# Reshaping a minibinder for ATP synthase subunit epsilon

Our target is ATP synthase F1 subunit epsilon from Candidatus Trichorickettsia mobilis: MDKKATILVNIVTPTSLLVSCQASMVIIPGEEGEFGVLPRHMLLISNLSAGIVKITKNGDILRYFVDGGIAQVTETAVNILTEFSVNLAVEQKNIIIEKINNYKAELEKANDQLYMDLICSNIARYEAMLRYIRQ

Our starting design is a 77-residue minibinder: EEEEEEEEEREAAQLKKIGKTMGRVLADLLEKVLEALENEDDEEKLEEYEKVLEFLESFIKTFIAQVEKLKAKLKKQ

Predicted structure:
């Protein structure tokens, strides 16, 4: 390594720029498996699976859950576009479990198929998050 | 040669999924922008939505570049 190089990491949802920071490395949950991005990568766009974006910053590893999406890699930046992302450092298991149970109870009351489908998607999303928090 | 054609088909399928994801995100953003404009009193939300639009523009430019690369591969002589 001939010098300290960083890449700008952005995680973007439809309503917010959730993350914007300089990182030495980013690990991304691609559809074909996790892959790492280092500075000066060529232009690339890739699909993401549900998983953890790991951002190495100043010796720390920041962990963000993303529920699918796309990653755009440029020479200077990694931009992640996703419909749902949360910082795992501020999520608590018991709160997530409570949300799942509330969704399951709501599902039992639901009469509308589109609403039932939405509830099931949220349950799956939070159950996926639990798998990554326990690890 | 046959392997190259199968890889190009996989690339096209991946680009199709990317396009659908960008479309869903843009639709969601548009809904939020219209709601915010009706309330007109949350300037921080509107500024944040403008930043999201800038990122979407960048994603679209990268997407178009990847489509052009695939088109060039398919036009071999």
């Amino acid at each position: 390594m001939d010098k300290k190089a960083t890449i700008l990491v952005n995680i973007v949802t439809p309503t917010s720029l959730l993350v914007s920071c300089q990182a030495s490395m980013v690990i991304i949950p691609g559809e074909e498996g996790e892959f790492g991005v280092l500075p000066r990568h060529m232009l690339l766009i890739s699909n993401l699976s549900a998983g953890i974006v790991k951002i190495t910053k100043n010796g720390d590893i920041l962990r963000y859950f993303v529920d699918g999406g796309i990653a755009q890699v440029t020479e200077t930046a990694v931009n992640i576009l996703t419909e749902f992302s949360v910082n795992l450092a501020v999520e608590q298991k018991n709160i997530i479990i409570e949300k799942i149970n509330n969704y399951k109870a709501e599902l039992e009351k639901a009469n509308d198929q589109l609403y039932m489908d939405l509830i099931c998607s949220n349950i799956a999303r939070y159950e996926a998050m639990l798998r990554y928090i326990r690890q | 040669e046959e392997e190259e054609e199968e890889e190009e088909e996989r690339e096209a399928a991946q680009l199709k999924k990317i396009g659908k994801t960008m479309g869903r995100v843009l639709a969601d953003l548009l809904e939020k922008v219209l709601e915010a404009l009706e309330n007109e009193d949350d300037e921080e939300k509107l500024e944040e939505y403008e930043k999201v639009l800038e990122f979407l523009e960048s994603f679209i430019k990268t997407f178009i570049a990847q489509v052009e690369k695939l088109k060039a591969k398919l036009k071999k002589q």

The binder lays two helices across the target's strands and neighboring loops. There the target offers hydrophobic Val12, Pro14, Ile45, Ile70 and Leu81, polar Asn47 and Gln72, and acidic Glu31, Glu32 and Glu83.

All the structures and binding effects here are computed and would need confirming by experiment. Each candidate is made from, and compared with, the working design, our best up to that point.

## T62F

T62F is predicted to be binding-neutral. On the binder's second helix, Thr62 hydrogen-bonds to the target's Gln72. Phenylalanine gives up that bond but reaches the target's Leu44, perhaps an even trade. We keep threonine.

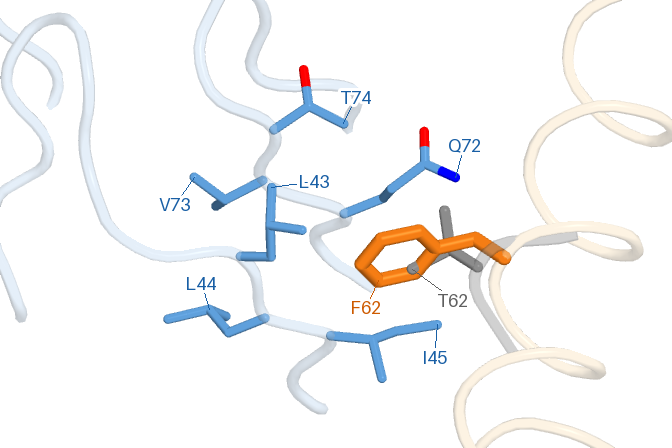
T62F near target Leu44, Ile45 and Gln72, with the old side chain gray, the new one orange and target residues blue. Only one of the repeated predictions is pictured each time, with dashes for its possible hydrogen bonds; a bond that most other predictions lack is treated as absent in the text.

## F59L+F63I

Predicted affinity after F59L+F63I stands below that of the working design. The binder's Phe59 spreads across target Ile70, Ala71, Gln72 and Asn79 through Leu81, while leucine retains only Gln72 and Leu81. Position 63 grazes target Ile45 either way. We cannot separate the two effects, and take neither mutation.

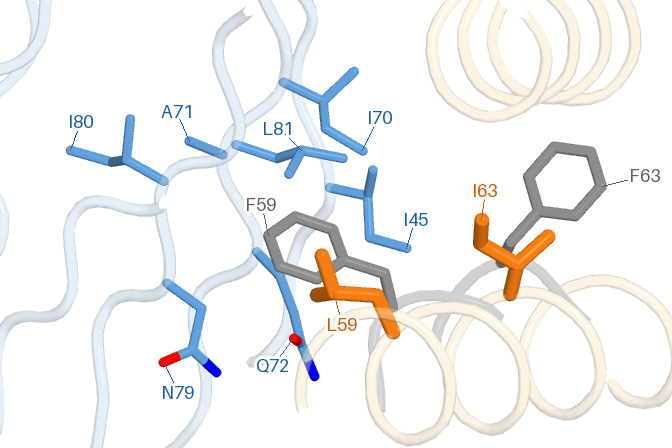
F59L+F63I beside target Ile45, Ile70, Gln72 and Leu81.

## V25F

V25F yields a binder expected to grip the target more firmly. From the first helix, Val25 touches the target's Pro14 and Leu81. The aromatic ring keeps these and extends to Val12, Thr13 and Thr82, probably covering surface that valine is too short to reach. This becomes our working design.

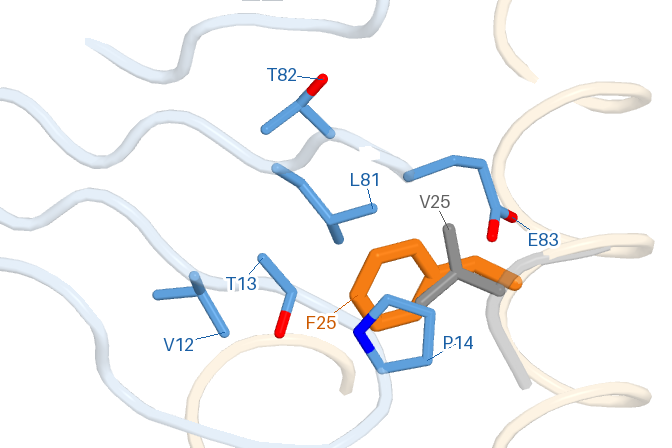
V25F with target Val12, Thr13, Pro14, Leu81 and Thr82.

## I18T+V52E

The I18T+V52E change badly hurts predicted binding. The binder's Thr18 gains a hydrogen bond to target Asn47, but Glu52 loses valine's contacts with target Pro14 and Ser16. Both mutations put polar groups against hydrophobic surface, so either could be costly. We drop them.

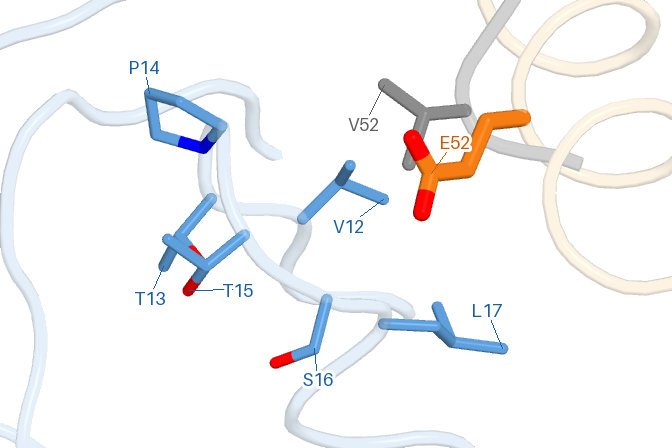
V52E near target Val12, Pro14 and Ser16.

## I18M+F59V

Modeling suggests that with I18M+F59V the binder gains affinity. Flexible Met18 keeps isoleucine's contacts with target Ile45, Asn47 and Ile70 and adds Ser46. Val59 retreats to target Gln72 and Leu81, and the binder's Leu56 now meets Leu81 too. Credit belongs to the pair, though evidently position 59 can do without a ring. We carry both forward.

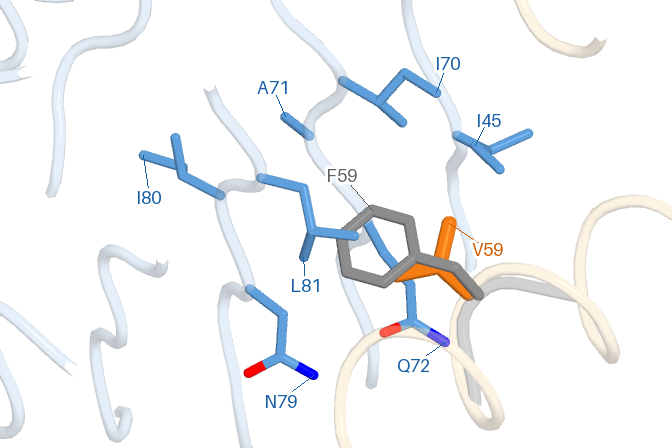
F59V facing target Ile70, Gln72, Asn79 and Leu81.

## L29F

Introduce L29F and you get a decline in predicted binding. The binder's Leu29 rests on target Pro14, and phenylalanine also reaches Val12, Thr13 and Leu81. Phe25 already covers that patch, so the rings may compete.

Notice what happens farther along the first helix: binder Gln14 loses its hydrogen bonds to target Glu32 and Asn47, and binder Lys17 loses its packing against target Glu31. Let's call these the polar edge contacts. Leucine stays.

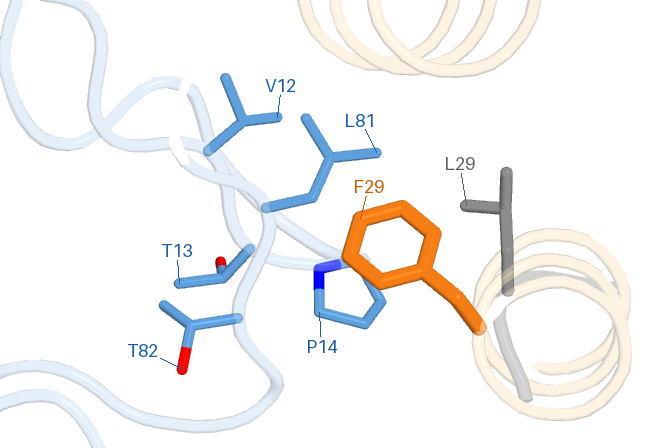
L29F near target Val12, Pro14 and Leu81, with the old binder laid onto the new pose.

## Q66E

Q66E is a large predicted loss for binding. Either side chain lies against the target's Ile45, but glutamate brings a charge to that hydrophobic neighbor, which may be the cost. Elsewhere, binder Met18 leaves target Ile70, and binder Gln14 loses its bond to target Glu32. We keep glutamine.

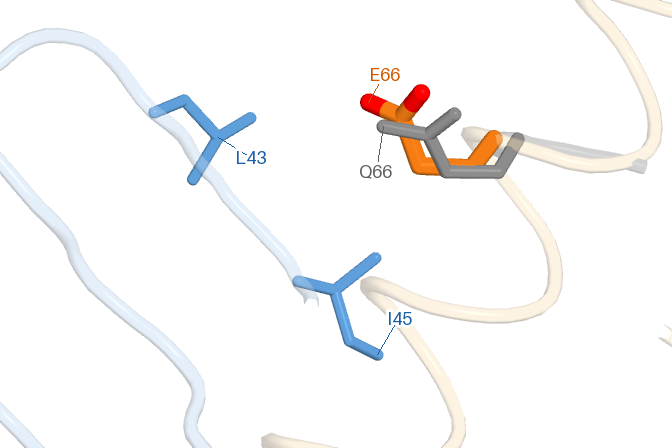
Q66E beside target Leu43 and Ile45.

## V52I

Computed affinity after V52I stands far below that of the working design. On the second helix, the slightly larger side chain still touches target Val12 and Ser16 but exchanges Pro14 for Thr15. The polar edge contacts disappear too, suggesting that in this design a small addition disturbs the wider fit. Valine remains.

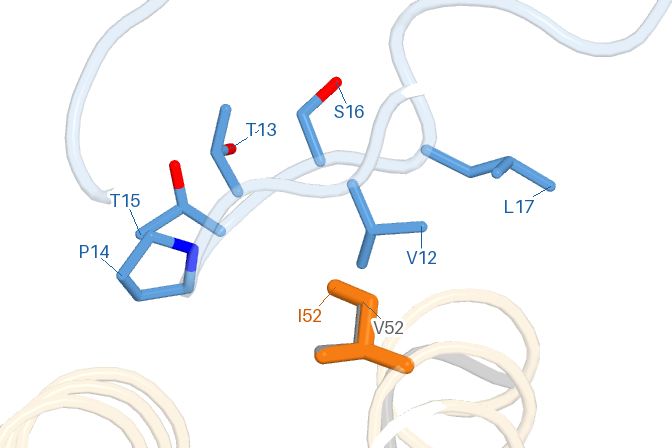
V52I alongside target Val12, Pro14, Thr15 and Ser16.

## I64E

I64E yields a binder predicted to hold the target much less firmly. Neither residue at this second-helix position makes steady target contact, so direct interactions don't explain it. The polar edge contacts go again; perhaps isoleucine supports the binder's own fold. We leave it in place.

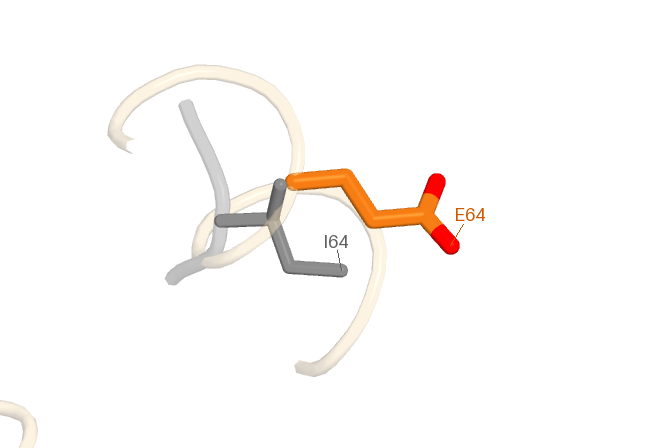
I64E, with no target residue close enough to be drawn.

## L56K

The L56K change sharply hurts modeled binding. Lysine abandons leucine's contact with target Leu81 and hydrogen-bonds to the backbone of Pro14, while binder Phe25 loses target Val12. The new bond probably cannot repay putting a charge among hydrophobic groups. Leucine stays.

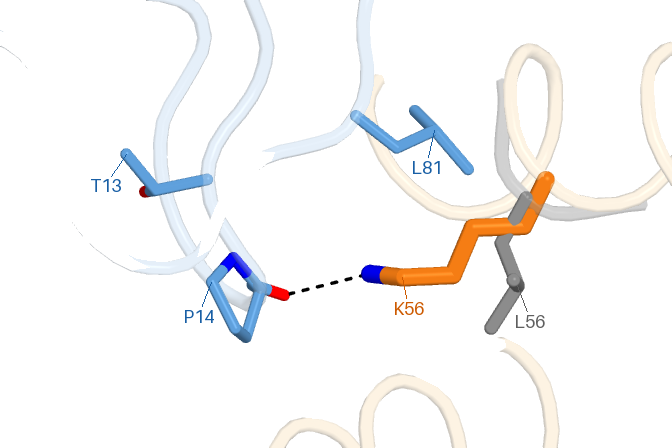
L56K near target Thr13, Pro14 and Leu81.

## F63K

Modeling suggests that with F63K the binder loses a great deal of affinity. Lysine makes fuller contact with target Ile45 than the ring does, yet the binder shifts on the target and sheds the polar edge contacts. Phe63 may therefore matter mainly for holding the helices in position, and we keep it.

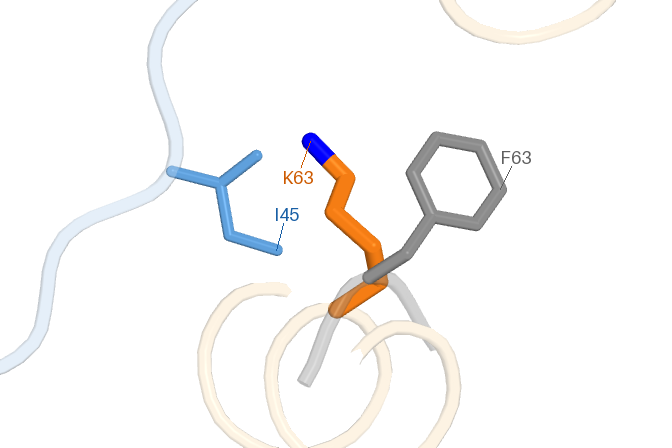
F63K next to target Ile45.

## E48Q+F55Y

Introduce E48Q+F55Y and you get no real shift in predicted binding. The binder's Gln48 loses glutamate's hydrogen bond to the backbone of target Leu17. Tyr55 preserves the ring's contacts with target Asn10, Val12, Leu17 and Asn79, and adds a hydrogen bond to Asn10. These effects may cancel or both be small. We adopt neither mutation.

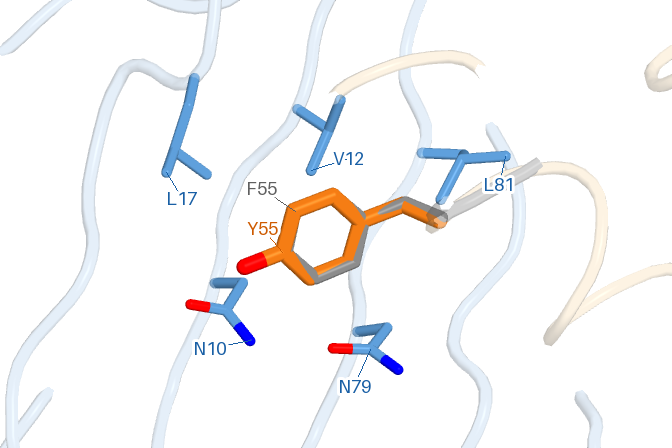
F55Y among target Asn10, Val12, Leu17 and Asn79.

## L29V+F55I

L29V+F55I is a heavy predicted loss for binding. The binder's Val29 keeps target Pro14 and adds Leu81, but Ile55 no longer reaches target Leu17, and the polar edge contacts vanish. Losing the broad ring is a plausible cause, though the valine could also be responsible. We set both aside.

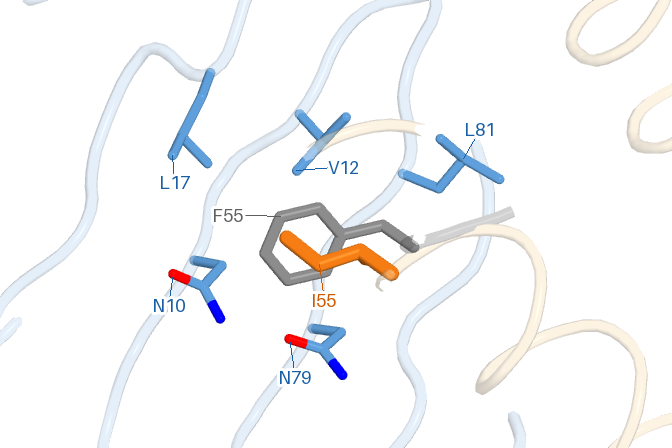
F55I near target Asn10, Val12, Leu17 and Asn79.

## E48R

Expected affinity after E48R stands about level with that of the working design. Arginine still touches target Ser16, and its hydrogen bond goes to the backbone of Thr15 instead of Leu17. With uncharged partners available for either side chain, the sign of the charge seems unimportant here. Glutamate stays.

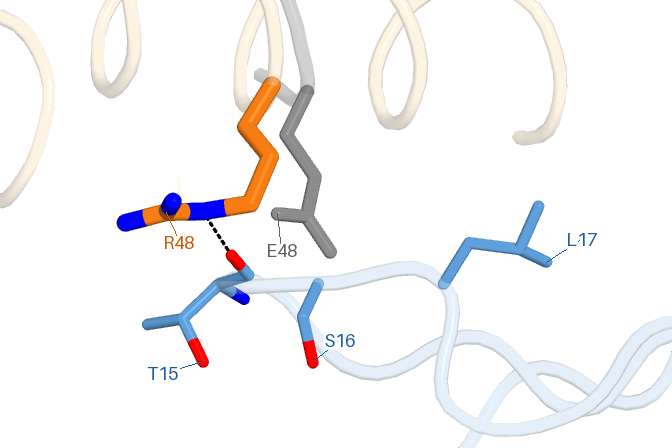
E48R beside target Thr15, Ser16 and Leu17.

## A13K+M22L

A13K+M22L yields a binder predicted to grip more firmly. On the first helix, Leu22 touches target Ile70 just as methionine does, and position 13 still has no steady target contact. A salt bridge appears between binder Arg10 and target Glu32, which may help, but we cannot assign it to either mutation. Both enter the working design.

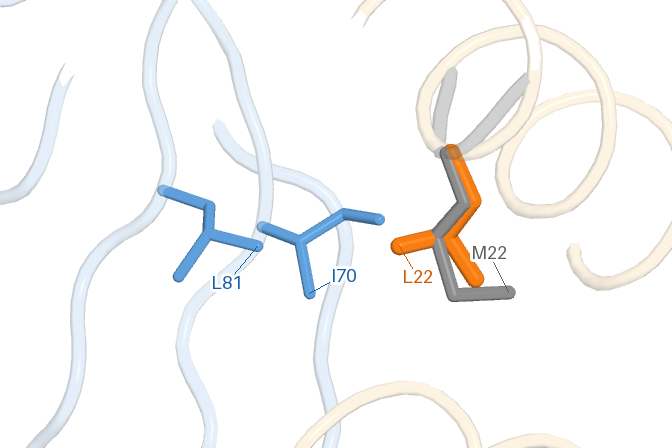
M22L near target Ile70 and Leu81.

## K51E+V52I

The K51E+V52I change is roughly neutral for predicted binding. Binder position 51 goes from no steady contact to brushing target Leu17, and Ile52 again exchanges target Pro14 for Thr15. The earlier penalty is absent, so it seems to depend on context, whether Glu51 or the newly adopted Lys13 and Leu22. The working design stands.

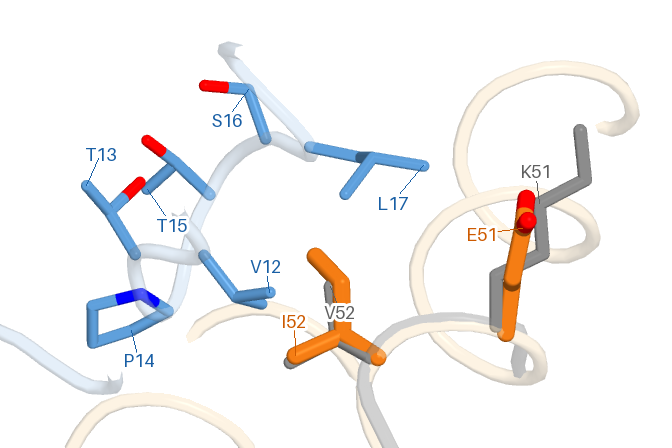
K51E+V52I near target Val12, Thr15, Ser16 and Leu17.

## What this target wants

Our best design carries A13K+I18M+M22L+V25F+F59V and is predicted to bind far better than the start: EEEEEEEEEREAKQLKKMGKTLGRFLADLLEKVLEALENEDDEEKLEEYEKVLEFLESVIKTFIAQVEKLKAKLKKQ

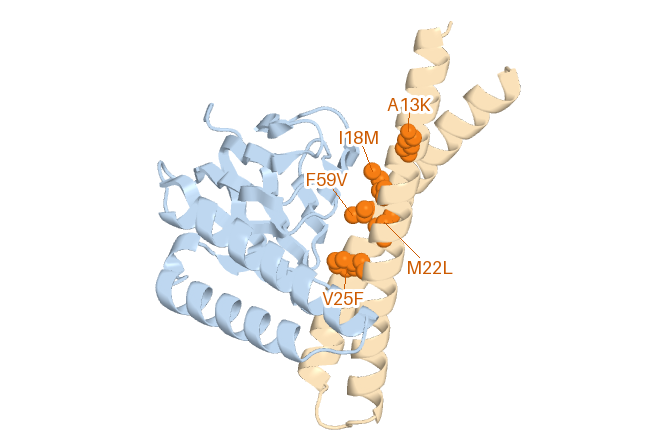
The final complex, with the target pale blue, the binder pale orange and side chains that differ from the start as orange spheres.

The predictions favor a hydrophobic center. On the binder's first helix, that means an aromatic ring at 25 over target Val12, Pro14 and Leu81, with leucine at 29 alongside. Methionine at 18 and leucine at 22 suit target Ile70, though each arrives with a partner mutation. On the second helix, the models favor valine at 52, a ring at 55 and leucine at 56, with valine sufficient at 59.

Around that center, they favor polar partners: binder Arg10, Gln14 and Lys17 for target Glu31, Glu32 and Asn47, and binder Ser58 and Thr62 for target Gln72. Positions 48 and 62 tolerate quite different side chains.

They disfavor a second ring at 29 and charges at 56, 63, 64 or 66, even where the residue scarcely meets the target. Above all, the predictions favor local gains that preserve the fit of the whole binder, including its polar edge.